The target is 5-formyltetrahydrofolate cyclo-ligase from Barnesiella.

Target sequence: MLDKRQIRQEIKHRKQGITPDERERLSRQICRAIESLPGFERVVHLMLYHALPDEVDTRPLLSKWARDKQLYLPIVDGDDLIVAPYAEGAMKQGAFHIWEPTGTTAIDPARLEWIVVPGVAFDRQMNRLGRGKGFYDRLLQQTPARKIGICYGLQLVDEIPTEPHDMKMDLIVTENDIIYKNDEIWH

Starting minibinder sequence: MLTYEEKLKLVVDAIDSFVETPSNDEELEDEFDKAVETGDYDKIFELYDEIEKQGYNLQKWLL

Here is the predicted structure of the unmutated complex.
Amino acid sequence: MLDKRQIRQEIKHRKQGITPDERERLSRQICRAIESLPGFERVVHLMLYHALPDEVDTRPLLSKWARDKQLYLPIVDGDDLIVAPYAEGAMKQGAFHIWEPTGTTAIDPARLEWIVVPGVAFDRQMNRLGRGKGFYDRLLQQTPARKIGICYGLQLVDEIPTEPHDMKMDLIVTENDIIYKNDEIWH
Amino acid sequence: MLTYEEKLKLVVDAIDSFVETPSNDEELEDEFDKAVETGDYDKIFELYDEIEKQGYNLQKWLL
Repeated sequence: MLDKRQIRQEIKHRKQGITPDERERLSRQICRAIESLPGFERVVHLMLYHALPDEVDTRPLLSKWARDKQLYLPIVDGDDLIVAPYAEGAMKQGAFHIWEPTGTTAIDPARLEWIVVPGVAFDRQMNRLGRGKGFYDRLLQQTPARKIGICYGLQLVDEIPTEPHDMKMDLIVTENDIIYKNDEIWH
Repeated sequence: MLTYEEKLKLVVDAIDSFVETPSNDEELEDEFDKAVETGDYDKIFELYDEIEKQGYNLQKWLL
């Protein structure tokens, strides 16, 4: 079994083959998979994340879903993530990848219905390997939201070492697979 | 010749490798992780420059 550092290195290597065009294609497939989930049309309060260039791209989701949903993005407050409303056009001109939460107020995470969660790796036991600071684990403990990990298929690993307080995903979506907690189908 | 996004990918990969394996600089790693989670990409470029100003060769991690 690889340790967390070894897994991060392995995933970094696997991602070297993803071109910008492939990222766009895979992100569209993942978008469609999320939209196919039962309950997606009814979900109003949905949190996304700021995608790094080698992550599944959430920027098109922000544009597309903001019309019918209240979307949220994380803001760091000290050592924690807090939940900030996303409004179309909130990003400042000239720094096209930078979130600007002008005039926004954090909301209680308990109001979220779904949260789309990034990770370095996921496994089929619904574990998530993050970047190591526990930001998402602490946020996920504060919300009843359904926890949807998204990643490329190459980010699925056999086993992730866990800590006692690590939060599991409810669902993991890749371009090729939807992995359910305990093999239950969502409604 | 590289786009902003292409540069950001290389810079993130370089800092990520630098701070994760042999790094003793917890403050730098913390600043990097906060910038990532907040989506403050301009801060990430600033961190890259700060590390190189301290004498580290981050370009070896871009490979």

Every structure and binding outcome described here is a computed prediction, not a measurement.

## Design 1: Lys9 and Thr38

The binder gets glutamine in place of Lys9 and isoleucine in place of Thr38. The lysine rests against the target's Pro53, while the threonine hydrogen-bonds with the target's His50 and Val76.

The pair is predicted to be very helpful, and this design replaces the starting one as the baseline. Gln9 keeps the Pro53 contact and hydrogen-bonds to the backbone of the target's Asp54. Ile38 settles against the target's Pro74, Ile75 and Val76, a nonpolar patch that plausibly suits it, and the binder's Gly39 now bonds to His50. Either mutation could account for the gain.

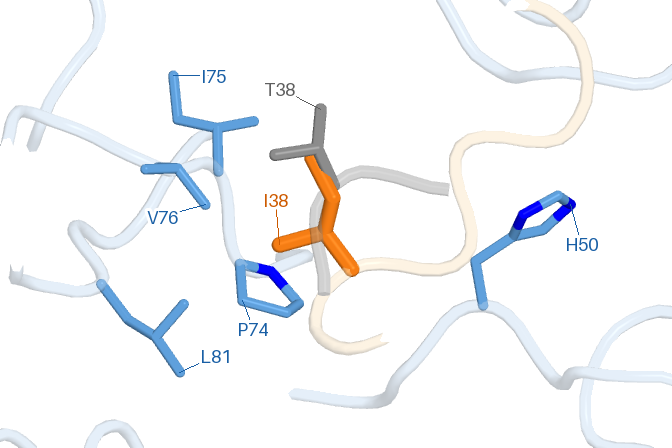
Isoleucine (orange) in place of Thr38 (gray), with the target's His50, Pro74, Ile75 and Val76 in blue. Each close-up shows one of several predicted models, with close polar atoms joined by dashes; only those that persist from model to model count as bonds in the text.

## Design 2: Glu5

Next comes aspartate in place of Glu5, which forms salt bridges with the target's Arg23 and Arg59.

The mutation is predicted to be helpful and joins the baseline. Asp5 keeps those bridges and also lies against the target's Pro53. Being one carbon shorter, it may deliver the same charge with a snugger fit.

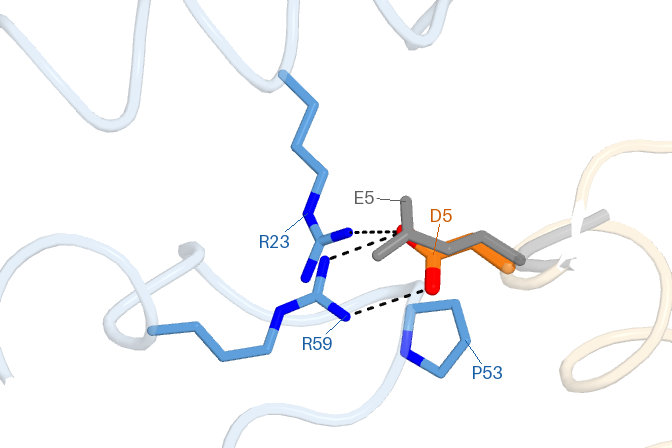
Aspartate in place of Glu5, with the target's Arg23, Pro53 and Arg59.

## Design 3: Lys34, Val36 and Ile38

The binder's second helix takes phenylalanine in place of both Lys34 and Val36, and methionine in place of Ile38. On the target, Lys34 touches Val76 and Phe135 and bonds to the Gly78 backbone, Val36 meets Arg131, and Ile38 covers Pro74 through Val76.

Together they are predicted to be very harmful, so the baseline stands. The binder has no reliable placement, leaving no new contacts to read. The added rings may crowd this face of the helix, but no single mutation can be blamed.

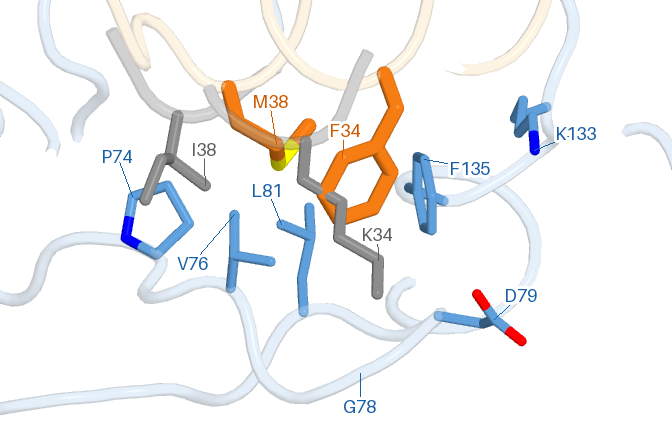
Methionine in place of Ile38 and phenylalanine in place of Lys34, with the target's Pro74, Val76 and Phe135.

## Design 4: Tyr4 and Glu37

This design has arginine in place of Tyr4, which leans on the target's Phe96, and aspartate in place of Glu37, which lies against the target's Phe135 and Tyr136.

The combination is predicted to be very harmful and is dropped. Arg4 still reaches Phe96, while Asp37 keeps Tyr136 but trades Phe135 for the target's Leu81. A short acid may sit poorly among these hydrophobic residues, though losing the tyrosine ring could matter too.

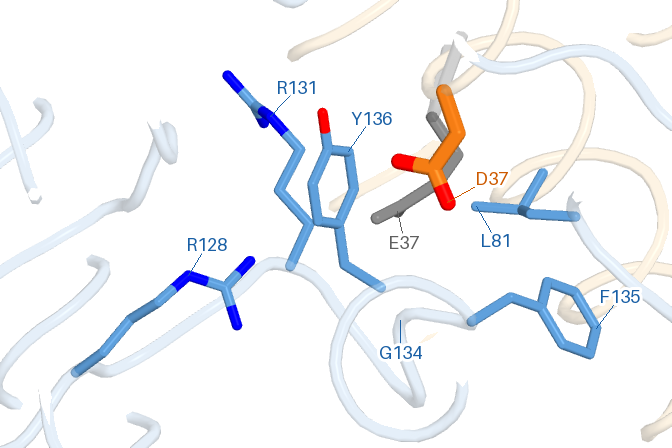
Aspartate in place of Glu37, with the target's Leu81, Phe135 and Tyr136.

## Design 5: Glu6, Val36 and Phe45

Here the binder carries serine in place of Glu6, alanine in place of Val36 and methionine in place of Phe45. Glu6 grazes the target's Pro20, Val36 contacts its Arg131, and Phe45 has no lasting partner on it.

Predicted to be very harmful, the set is discarded. Ala36 only brushes the target's Leu52 and Arg131, and Ser6 and Met45 make no consistent contact. The binder's Asp5 also loses its salt bridges, hinting that the helices have shifted.

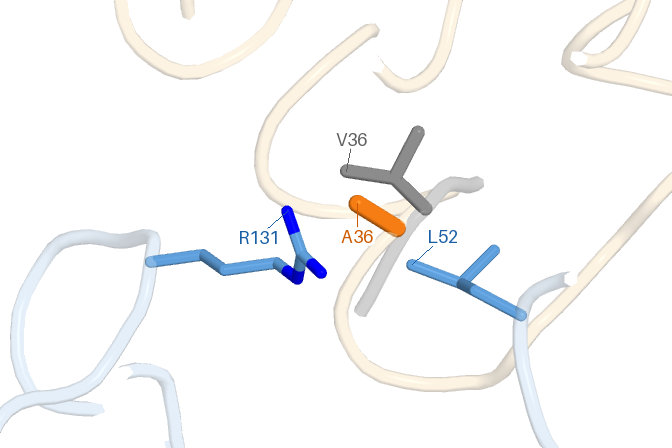
Alanine in place of Val36, with the target's Leu52 and Arg131.

## Design 6: Asp33 to phenylalanine

The only mutation is phenylalanine in place of Asp33, whose carboxylate pairs with the target's Lys133.

It is predicted to be very harmful and goes no further. The ring touches the target's Arg131, Lys133 and Phe135 but cannot form a salt bridge. Although the binder's Glu29 picks up Lys133, its Asp5 loses the target's Arg23 and its Gly39 loses His50. The extra bulk probably nudges the binder out of position.

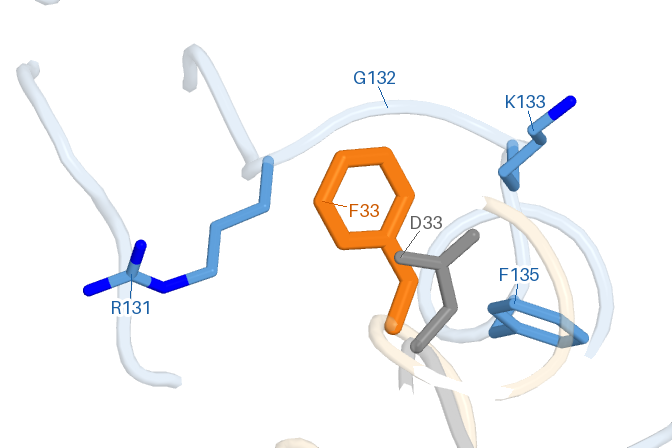
Phenylalanine in place of Asp33, with the target's Arg131, Lys133 and Phe135.

## Design 7: Leu8

The binder's first helix gets valine in place of Leu8, which sits against the target's Pro53.

Small as it is, the change is predicted to be very harmful, and leucine stays. Val8 still touches Pro53 and adds the target's Phe96, so the contacts do not explain the drop. Valine's weaker preference for helices is one possibility.

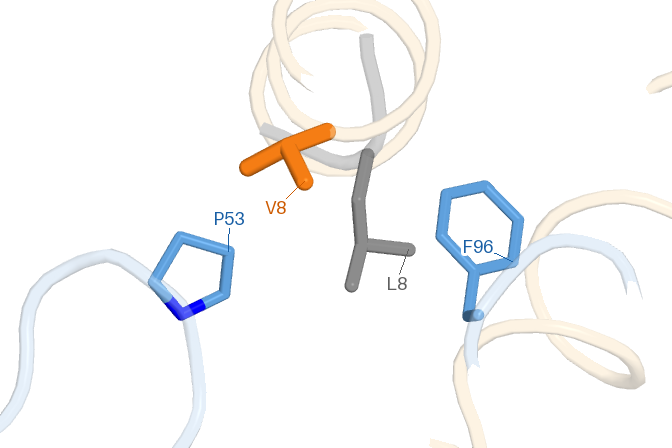
Valine in place of Leu8, with the target's Pro53 and Phe96.

## Design 8: Tyr41

Putting phenylalanine in place of Tyr41 removes just a hydroxyl group. The tyrosine lies against the target's His50 and Ala51, and hydrogen-bonds to the Ala51 backbone and to Arg59.

Its removal is predicted to be very harmful, so the baseline keeps tyrosine. Phe41 still contacts His50 and Ala51, along with the target's Leu52, but the hydrogen bonds are gone. They likely anchor the ring in a way that nonpolar contact cannot replace.

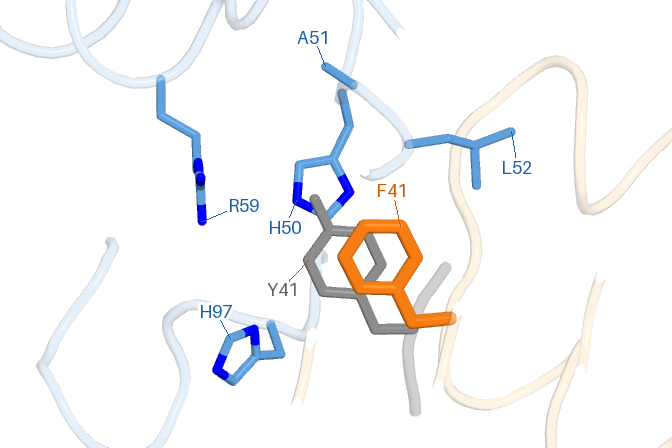
Phenylalanine in place of Tyr41, with the target's His50, Ala51, Leu52 and Arg59.

## Design 9: Asp5 and Gln9

This design has glutamate in place of Asp5 and arginine in place of Gln9. Both original residues touch the target's Pro53, and Asp5 also pairs with its Arg23 and Arg59.

The two are predicted to be very harmful together and are not kept. Glu5 holds the salt bridges, Arg9 turns to the backbone of the target's Lys15, and neither stays on Pro53. That loss may be the cost, consistent with the preference for aspartate in design 2.

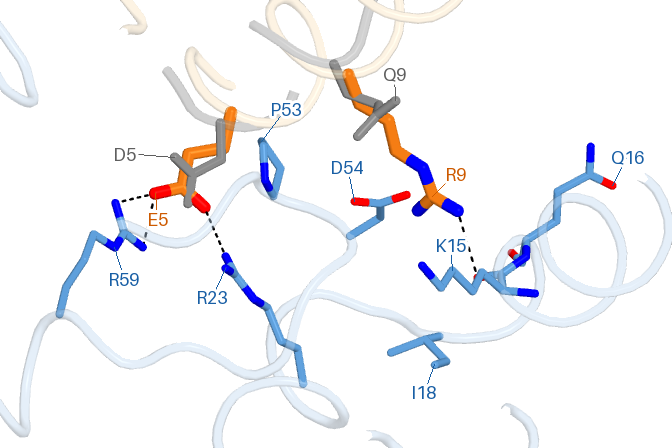
Glutamate in place of Asp5 and arginine in place of Gln9, with the target's Lys15, Arg23, Pro53 and Arg59.

## Design 10: Asp33 to glutamate

With glutamate in place of Asp33, the partner of the target's Lys133 keeps its charge but grows longer.

This is predicted to be harmful, though less so than phenylalanine, and aspartate remains. Glu33 touches the target's Arg131, Lys133 and Phe135, and bonds to the Lys133 backbone instead of forming the salt bridge. Again the binder's Asp5 loses Arg23 and its Gly39 loses His50, suggesting that position 33 needs to be short as well as acidic.

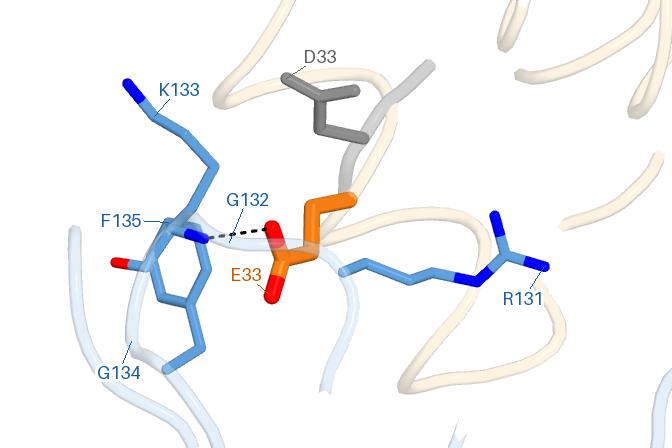
Glutamate in place of Asp33, with the target's Arg131, Lys133 and Phe135.

## Design 11: Tyr4, Glu6 and Glu37

The binder receives arginine in place of Tyr4, threonine in place of Glu6 and aspartate in place of Glu37. On the target, Tyr4 touches Phe96, Glu6 skims Pro20, and Glu37 meets Phe135 and Tyr136.

The trio is predicted to be very harmful and is set aside. Arg4 and Asp37 sit as in design 4, Thr6 finds no regular partner, and the binder's Asp33 loses the target's Lys133. The shared pair of mutations is the likely cause, though their effects cannot be separated.

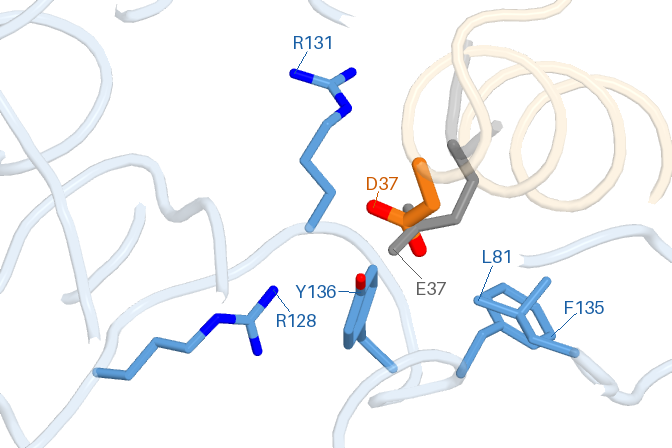
Aspartate in place of Glu37, with the target's Leu81, Arg131, Phe135 and Tyr136.

## Design 12: Val36 and Gly39

The mutations are aspartate in place of Val36, which contacts the target's Arg131, and isoleucine in place of Gly39, a loop residue whose backbone bonds to the target's His50.

They are predicted to be very harmful, and the baseline is unchanged. No dependable bound arrangement emerges. The loop may need glycine's small size and flexibility, or position 36 may not tolerate a charge.

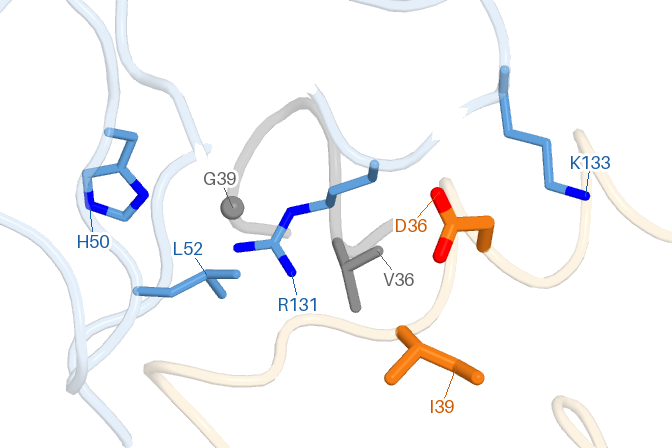
Isoleucine in place of Gly39 and aspartate in place of Val36, laid onto the baseline's pose, with the target's His50 and Arg131.

## Design 13: Val12, Asp16 and Glu37

This design has isoleucine in place of Val12, glutamate in place of Asp16 and alanine in place of Glu37. Neither Val12 nor Asp16 consistently touches the target, while Glu37 lies against its Phe135 and Tyr136.

The set is predicted to be helpful and becomes the baseline. Ile12 lightly touches the target's Leu52 and Pro53, Glu16 forms salt bridges with its Lys12 and Arg131, and Ala37 keeps Phe135. The binder's Glu29 also pairs with the target's Lys133. Longer reach at 16 and removing a charge beside aromatic rings are both plausible benefits, but neither is tested alone.

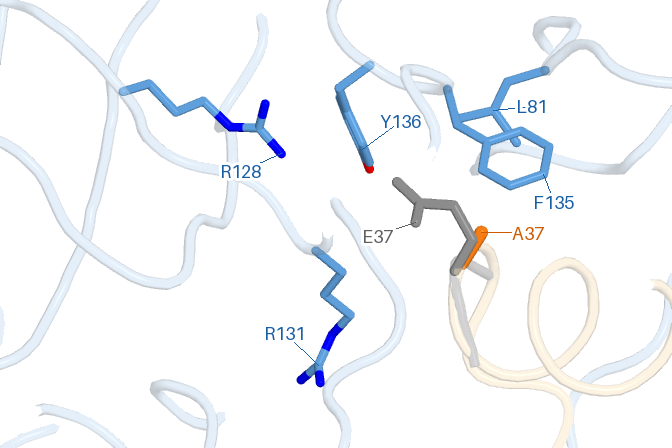
Alanine in place of Glu37, with the target's Leu81, Phe135 and Tyr136.

## Design 14: Asp42

The binder's third helix takes glutamate in place of Asp42, which touches the target's Ala95.

The swap is predicted to be harmless, but with no gain it is not adopted. Glu42 moves to the target's Ile98 and approaches its negatively charged Glu100. The new contact and the repulsion may cancel, or both may matter little.

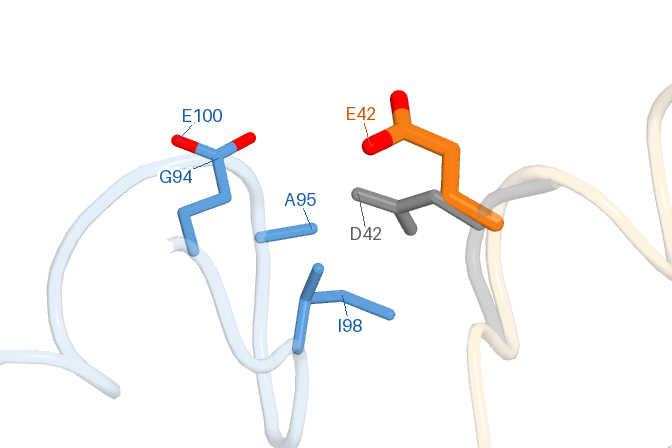
Glutamate in place of Asp42, with the target's Ala95, Ile98 and Glu100.

## Design 15: Gly39

Now the binder has tryptophan in place of Gly39, the loop residue that hydrogen-bonds to the target's His50.

This mutation is predicted to be very harmful, and glycine stays. As in design 12, the binder cannot be placed with confidence. This time position 39 alone is responsible, probably because a bulky side chain crowds the target or distorts the loop.

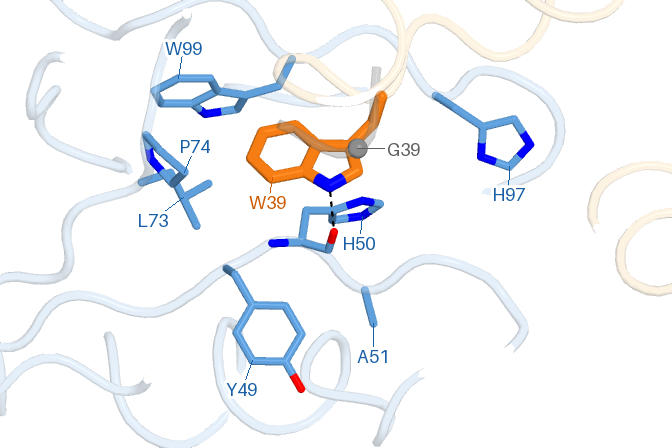
Tryptophan in place of Gly39, with the target's His50, Ala51, Pro74 and His97.

## Design 16: Lys34

Here arginine stands in place of Lys34. The lysine lies along the target's Val76 and Phe135, bonds to the Gly78 backbone and pairs with Asp79.

The exchange is predicted to be neutral, so the baseline retains lysine. Arg34 keeps Val76 and Phe135 but loses the polar links, suggesting that the long stem matters more than the bonds at its tip.

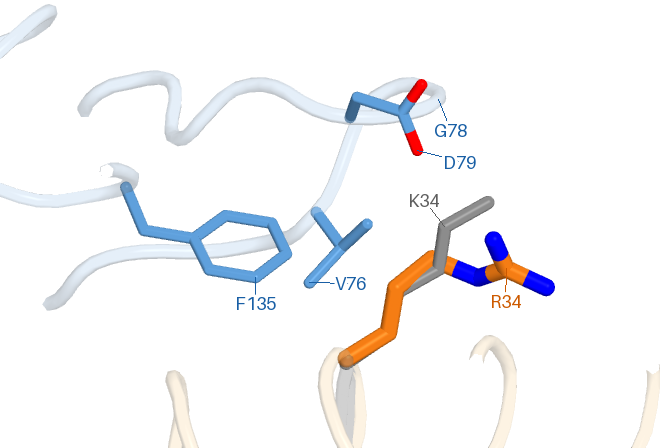
Arginine in place of Lys34, with the target's Val76, Gly78, Asp79 and Phe135.

## Design 17: Gln9

The single mutation is arginine in place of Gln9, which touches the target's Pro53 and bonds to the Asp54 backbone.

It is predicted to be harmless, with no improvement to carry forward. Arg9 bonds to the backbone of the target's Lys15 and this time stays on Pro53. That points toward Glu5, or the pairing, as the trouble in design 9, although the baseline has since changed.

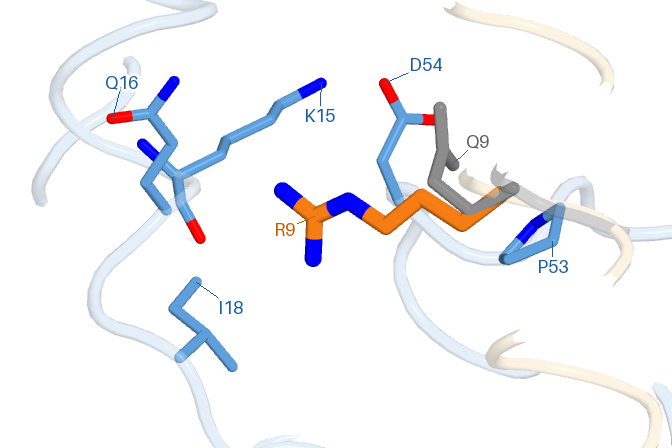
Arginine in place of Gln9, with the target's Lys15, Pro53 and Asp54.

## Design 18: Tyr4, Ile38 and Tyr41

This design has glutamate in place of Tyr4, glycine in place of Ile38 and aspartate in place of Tyr41. On the target, Tyr4 now just brushes Ala95, Ile38 covers Pro74 through Val76, and Tyr41 touches His50, Ala51 and Ala95 while bonding to Ala51 and Arg59.

The combination is predicted to be very harmful and is not kept. The binder finds no convincing position, probably because so much nonpolar surface disappears along with Tyr41's hydroxyl.

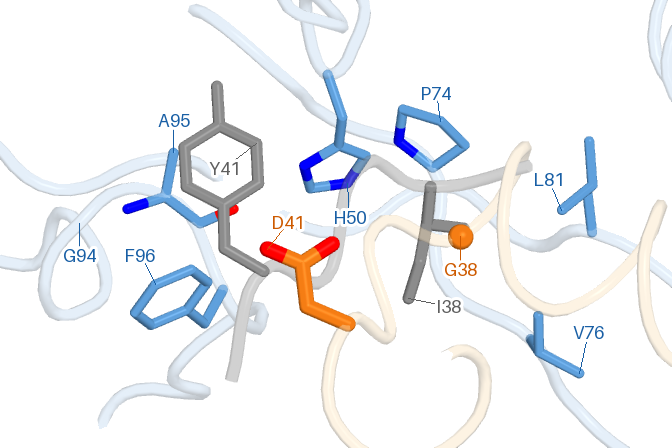
Aspartate in place of Tyr41 and glycine in place of Ile38, with the target's His50, Pro74, Val76 and Ala95.

## What this target wants

Design 13 is the best overall, predicted to be far better than the start, with a confidently modelled interface. It carries the mutations from designs 1, 2 and 13.

Final sequence: MLTYDEKLQLVIDAIESFVETPSNDEELEDEFDKAVAIGDYDKIFELYDEIEKQGYNLQKWLL

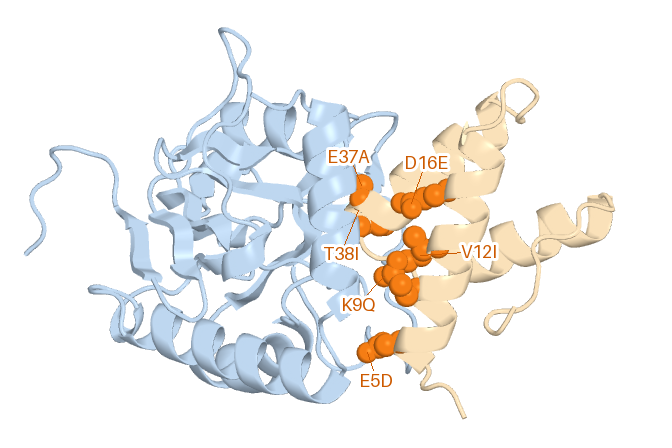
The final complex, with the target in pale blue, the binder in pale orange and side chains that differ from the start as orange spheres.

The predictions favor a close fit around the target's His50 to Pro53 loop. The binder's Tyr41 needs its hydroxyl, Gly39 should stay small, and leucine beats valine at position 8. Isoleucine at 38 appears to suit the target's Pro74 to Val76 patch, and alanine at 37 its Phe135, though each arrived with other mutations.

Around these contacts, the predictions favor acids of the right length facing the target's positive charges: aspartate at 5 for Arg23 and Arg59, aspartate at 33 for Lys133 and, less certainly, glutamate at 16 for Lys12 and Arg131. There is some freedom at binder positions 9 and 34, which accept arginine, and at 42, which accepts glutamate.

They disfavor bulk at 33 or 39, arginine at 4 together with aspartate at 37, and stripping back the side chains at 38 and 41. Added contact does not seem to make up for disturbing the anchors already in place.